The target is a TfoX N-terminal domain-containing protein. Its binding site spreads over several strands and their adjoining loops, mixing aromatic and aliphatic side chains with lysines and arginines. The binder is a helical minibinder of 82 residues. Every structure and outcome described here is computed, and none has been measured.

Target sequence: MDNAAIEEIFETLGPIKIRRMFGGKGIYFDGIILALEVNGEILLKGDAESAPALEEAGARQWAYEGKGKPVKMPYWSIPEPAWDDPDEMARWVRLAYEAALRSKK

Starting binder: SLEEAKQGAIDFLYDLMARAAEYLVEMGEYSADEIRELLRGINGFLVKQFDKGAEYFSEKDKQEIFEKVLKKVLAKLDELLQ

Backbone model:
């Protein structure tokens, strides 16, 4: 996904910084990482507080397939309805930033 | 430069790994030793996944990135477990 498309997704937060790191991208606002771009997919930072809403909306939690059962990572896909609803997209990106703030503190 | 690129990769991966460590501790499903082994595995996976297609780093440079990130995240884990 190109940087202009990523900037559009997060535009309601304000100016983001995108750090390209070999095969992926880190998405930062206010100096804090809140999302990743991996293989053309945006993954939003979440936590115990935001996860129920994300999952109810159909977001998939990113998981590492190690030995034994999968290990869940604190990143979720963007719920599909948000792609056609700018107000929903704005909500999810704000929740991602709030989860990132809670992790930092 | 190559050294700047390595440091950038280390910083990026540490950001991801630190969040993973916090999450694994918060879950409460794993012992400290289990979390250390999981972080080692996740770190190795991420180095390979994020270098895929770019091919900027030799195997020696990737091993250096892996080791430096792992050292930092294990120190972070020790802080979280206090």
């Amino acid at each position: 996904m190109d940087n202009a498309a990523i900037e559009e997704i997060f535009e309601t937060l304000g100016p983001i910084k995108i750090r390209r790191m070999f095969g992926g991208k880190g998405i930062y606002f206010d100096g804090i990482i809140l999302a990743l771009e991996v293989n053309g997919e945006i993954l939003l930072k979440g936590d115990a507080e935001s996860a129920p809403a994300l999952e109810e909306a159909g977001a998939r939690q990113w998981a590492y397939e190690g030995k034994g059962k999968p290990v869940k990572m604190p990143y979720w896909s963007i719920p599909e309805p948000a792609w056609d609803d700018p107000d929903e997209m704005a909500r999810w990106v704000r929740l991602a930033y709030e989860a990132a703030l809670r992790s930092k503190k | 430069s190559l050294e700047e690129a390595k440091q950038g990769a280390i910083d990026f991966l540490y950001d991801l790994m630190a969040r993973a460590a916090e999450y694994l501790v918060e879950m409460g499903e794993y012992s400290a030793d289990e979390i250390r082994e999981l972080l080692r595995g996740i770190n190795g996976f991420l180095v390979k996944q994020f270098d895929k297609g770019a091919e900027y780093f030799s195997e020696k440079d990737k091993q250096e990135i892996f080791e430096k990130v792992l050292k930092k995240v294990l120190a972070k884990l020790d802080e979280l477990l206090q």

The binder meets the site mainly through its first two helices. Each step makes one or more substitutions in the working design, the best variant so far, and is compared with it. Substitutions carry forward only where this is stated.

Step 1, G8E/A20V, is expected to enhance affinity greatly. In helix 1, binder Gly8 only grazes the target, whereas Glu8 lies against target Arg19 and forms a salt bridge with it. Val20, like the alanine before it, just brushes target Met73 and Pro74. Binder Phe12 and Asp15 also gain packing on target Ile33. The charge pair is a plausible cause, although neither substitution is tested alone. Both enter the working design.

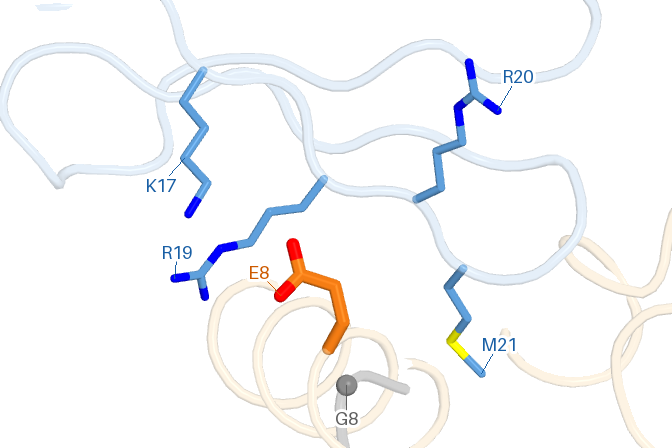
G8E beside target Lys17, Arg19, Arg20 and Met21, with the old side chain gray, the new one orange and target residues blue. Each close-up shows one of several predicted models, with close polar atoms joined by dashes; the text counts only contacts that most of the models share.

Step 2, Q49M, is predicted to be harmless but no improvement. This helix 2 position gives up a hydrogen bond to target Asn39 and instead packs against target Val38 and Trp62. The nonpolar contact may roughly repay the lost polar one.

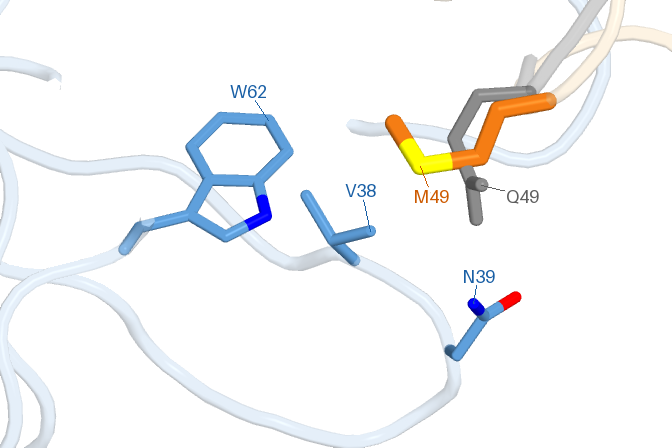
Q49M with target Val38, Asn39 and Trp62.

In step 3, R19A/L46P is predicted to be very harmful. Binder Arg19 rests on target Ile33 and Lys45 and hydrogen-bonds to Ser103, while alanine hardly reaches the surface. Pro46 loses the leucine's contact with target Trp62 and, lacking a backbone amide hydrogen, may also distort helix 2.

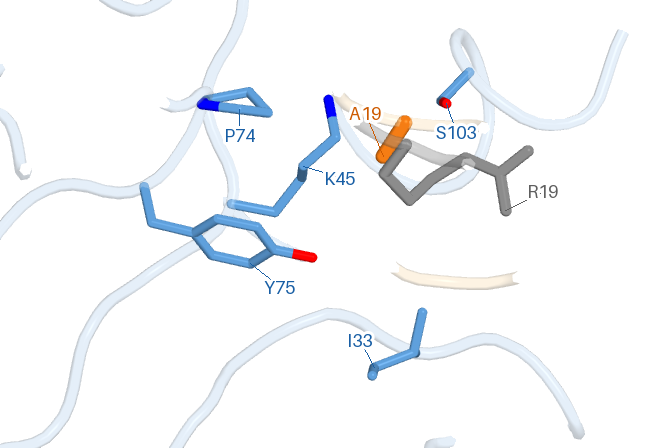
R19A with target Ile33, Lys45, Pro74, Tyr75 and Ser103.

Step 4, L13Y/E22N, is expected to reduce affinity. In helix 1, Leu13 sits against target Met21, which the bulkier tyrosine only skims. Asn22 still touches target Ser103 but lacks the hydrogen bond made by the longer glutamate. Either loss could be responsible.

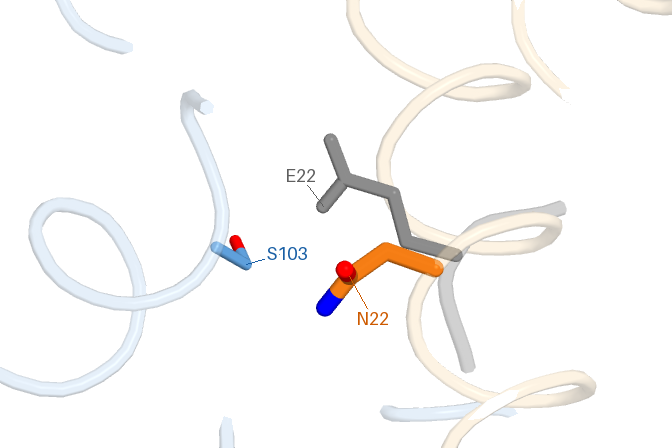
E22N next to target Ser103.

For step 5, M27G/Q49E, affinity is expected to stay about the same. Binder Met27 has only a glancing contact with target Lys72, so glycine removes little from the interface. Glu49, similar in shape to glutamine, preserves the hydrogen bond to target Asn39.

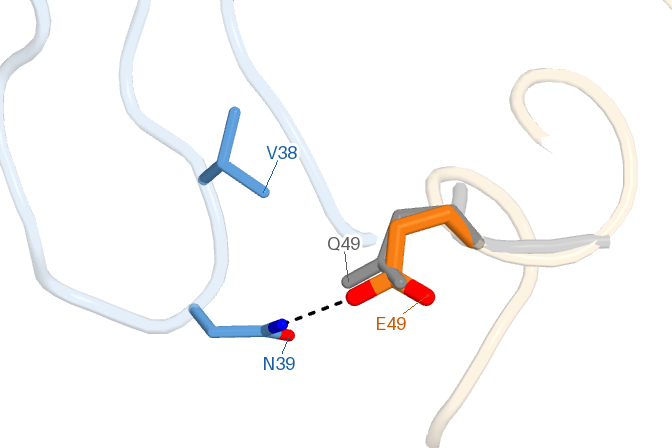
Q49E with target Val38 and Asn39.

Step 6, E8R/D15M, is expected to reduce affinity sharply. Arg8 loses the salt bridge to target Arg19 and brings a like charge to that region. Met15 still leans on target Ile33 but cannot reproduce the aspartate's hydrogen bond to target Tyr28. This stretch of helix 1 seems to benefit from acidic side chains, though the two effects are not separated here.

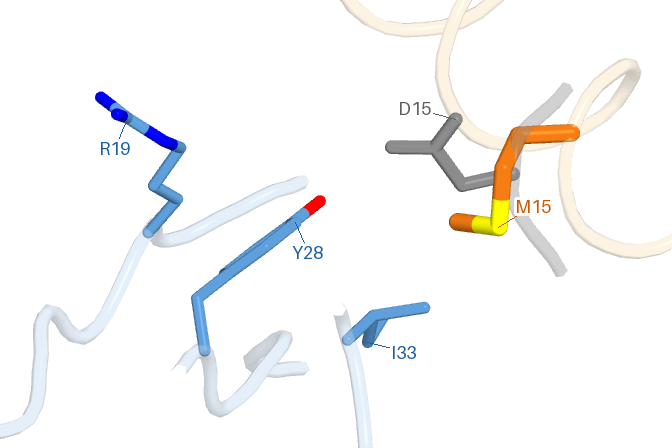
D15M with target Arg19, Tyr28 and Ile33.

In step 7, I42V/Q49H is predicted to be harmful. In helix 2, Val42 keeps the isoleucine's partners, target Tyr64 and Met73, with one carbon fewer to cover them. His49 exchanges the hydrogen bond to target Asn39 for packing on target Val38. Because Met49 tolerates a similar exchange, suspicion falls on the smaller valine or on histidine itself.

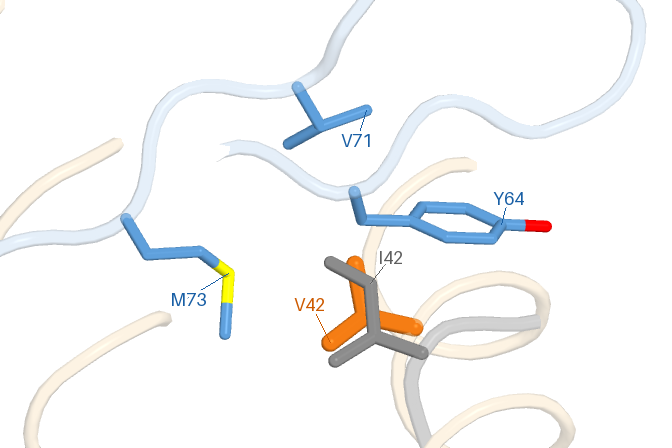
I42V with target Tyr64, Val71 and Met73.

Step 8, R19T, is predicted to be harmless, with no gain. Threonine drops the contacts with target Ile33 and Ser103, stays on Lys45 and picks up Tyr75. The long arginine is apparently dispensable, which hints that proline is the larger problem in step 3, although alanine is never tested alone.

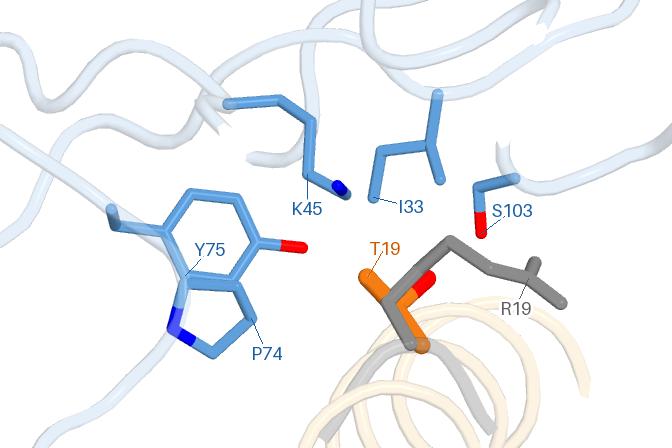
R19T with target Ile33, Lys45, Pro74, Tyr75 and Ser103.

Step 9, Y23L/L46I, is predicted to be severely harmful. Binder Tyr23 hydrogen-bonds to target Gln61 and lies across Lys72, Met73 and Pro74, while binder Leu46 meets target Trp62. The variant cannot be placed reliably on the target, so its contacts are unknown. Losing the tyrosine's ring and hydroxyl is a likely cost, and isoleucine's different branching may add to it.

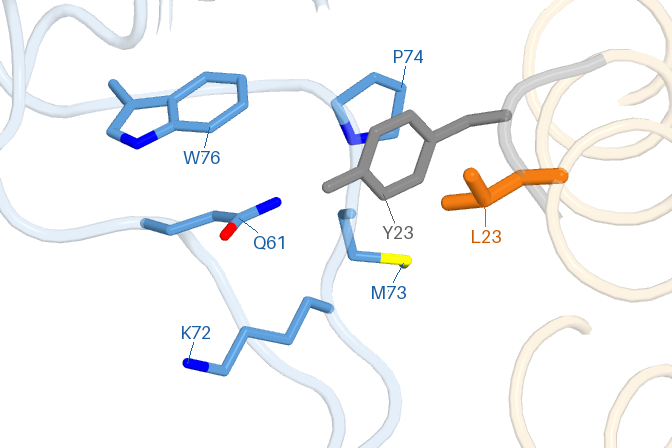
Y23L with target Gln61, Lys72, Met73, Pro74 and Trp76.

Step 10, F50R, is expected to leave affinity much as it is. In helix 2, Phe50 contacts target Met21, Gly24 and Val38 and makes a backbone hydrogen bond with Gly23. Arginine merely brushes target Phe22 and Gly23. Binder Ala9 and Leu13 gain packing on target Phe22, which may compensate, but the contacts do not fully explain the tolerance.

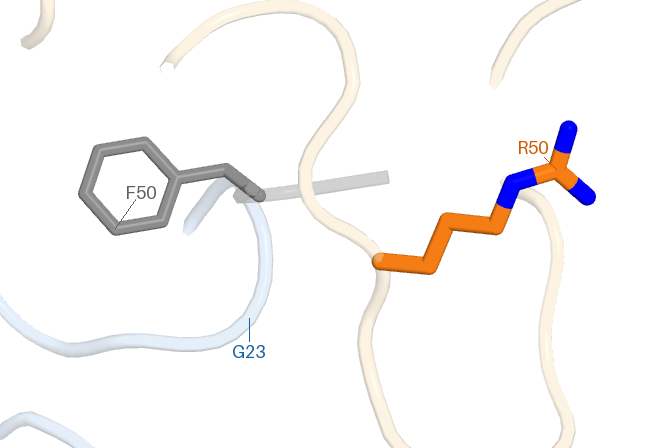
F50R near target Gly23, with the old binder superimposed on the new pose.

In step 11, L38H is predicted to be harmless, without benefit. Histidine rests on target Val71 just as leucine does, so this helix 2 contact seems to accept a more polar side chain. Binder Glu8 loses its packing against target Arg19, as in steps 5 and 10, suggesting that this packing matters little by itself.

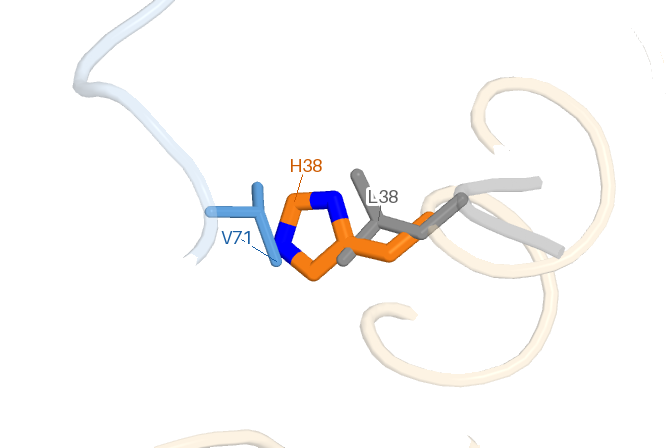
L38H beside target Val71.

Step 12, L16E/I42P, is expected to reduce affinity drastically. Binder Leu16 fits against target Leu36 and Tyr75, and binder Ile42 against target Tyr64 and Met73. No dependable binding pose emerges for the variant. A charge on a hydrophobic patch and a proline within helix 2 could each be costly.

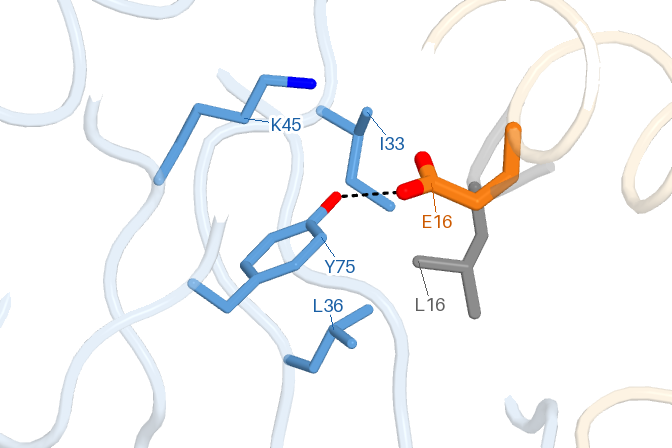
L16E with target Ile33, Leu36, Lys45 and Tyr75.

Step 13, D15A, is predicted to be very harmful. Binder Asp15 hydrogen-bonds to target Tyr28 and packs against both that ring and Ile33, whereas alanine retains only a faint contact with Ile33. Farther away, binder Ile42 loses target Met73 and binder Gln49 loses target Asn39. This single substitution isolates the importance of Asp15, probably as a polar anchor, in keeping with step 6.

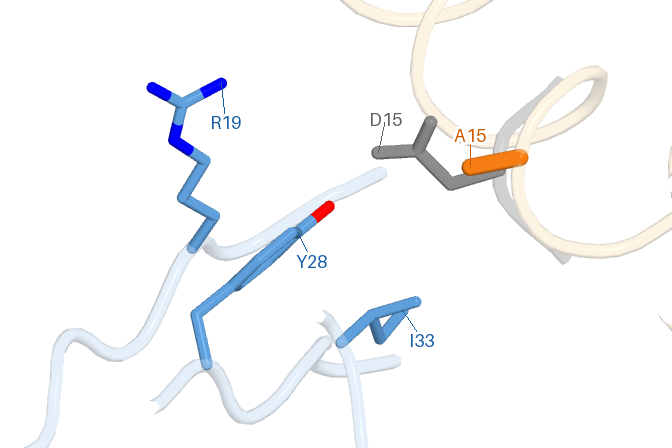
D15A with target Arg19, Tyr28 and Ile33.

In step 14, L16V/R19N is expected to enhance affinity. Val16 maintains the hydrophobic contact with target Leu36 and Tyr75. Asn19 stays against target Lys45 and hydrogen-bonds to Tyr75 in place of Ser103. The two shorter side chains may fit better around that tyrosine, though the credit cannot be divided. Both join the working design.

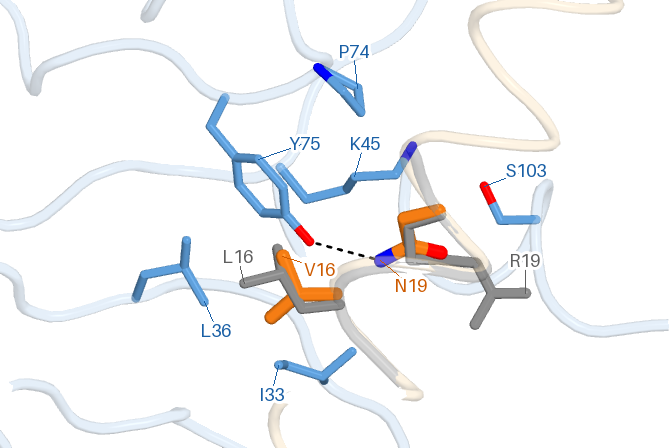
L16V/R19N with target Ile33, Leu36, Lys45, Pro74, Tyr75 and Ser103.

Step 15, V16P/F50R, is predicted to be harmful. Pro16 keeps target Leu36 but trades Tyr75 for Met21, and Arg50 makes no lasting contact in place of the phenylalanine's. Since F50R is tolerated in step 10, proline straining helix 1 is the likelier cause, although the working design has changed since then.

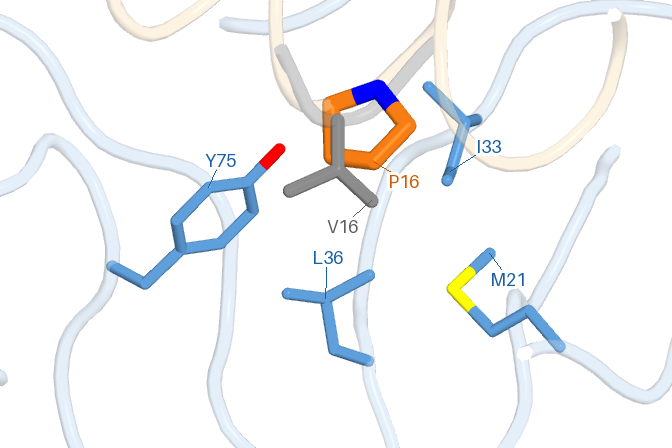
V16P with target Met21, Ile33, Leu36 and Tyr75.

Step 16, D51L, is predicted to be helpful. At the end of helix 2, Asp51 has no stable partner, and leucine only lightly touches target Phe22. Its neighbours gain more: binder Gln49 hydrogen-bonds to the backbone of target Gly23, binder Phe50 adds a backbone hydrogen bond with target Phe22, and binder Lys52 settles on target Gly23. Removing the charge may let this segment sit closer to the target's loop. The substitution is kept.

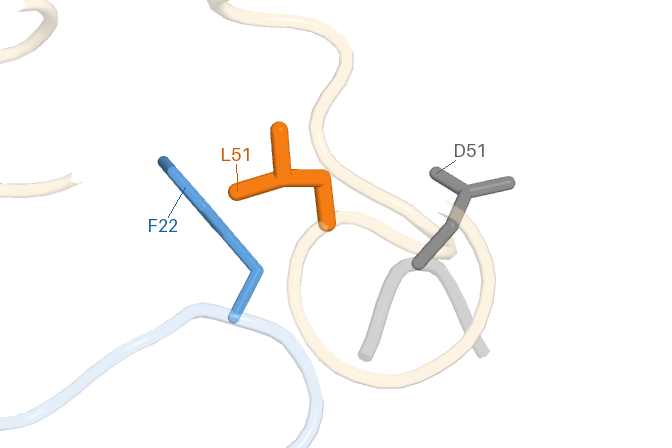
D51L beside target Phe22.

The best design overall carries G8E/L16V/R19N/A20V/D51L. Its interface is modelled with confidence, and it is predicted to bind far better than the starting binder.

Final binder: SLEEAKQEAIDFLYDVMANVAEYLVEMGEYSADEIRELLRGINGFLVKQFLKGAEYFSEKDKQEIFEKVLKKVLAKLDELLQ

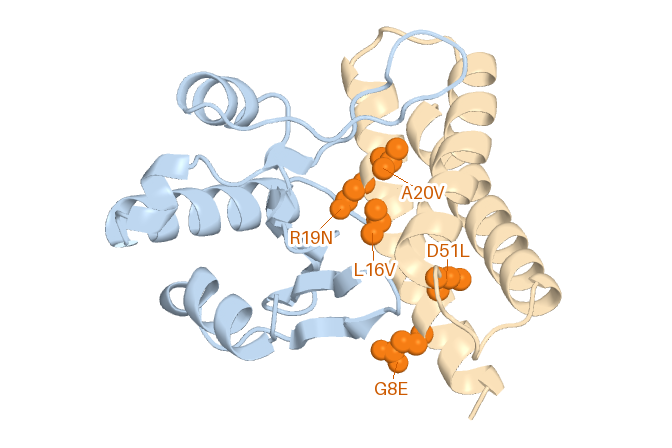
The whole final complex, with the target pale blue, the binder pale orange and side chains that differ from the start as orange spheres.

The predictions favor a binder whose first helix combines polar anchors with hydrophobic packing. The clearest preference is for aspartate at position 15, which in the final model hydrogen-bonds to target Tyr28 and forms a salt bridge with target Arg19. Glu8 with Val20 is favored as a pair, although Glu8 is not among the final contacts. Binder Phe12 covers target Met21, Ile33 and Leu36. An aliphatic residue at 16 with a short hydrogen-bonding residue at 19 suits target Tyr75, and tyrosine at 23 suits target Gln61 and the stretch from Lys72 to Pro74.

On helix 2, the models favor hydrophobic side chains at 42, 45 and 46 against target Trp62 and Tyr64, and leucine over aspartate at 51 near target Phe22. Binder positions 27, 38, 49 and 50 tolerate at least some change. The predictions argue against removing Asp15 and, on the less direct evidence of paired substitutions, against proline in either helix, a positive charge at 8, a negative charge at 16, and loss of the tyrosine at 23.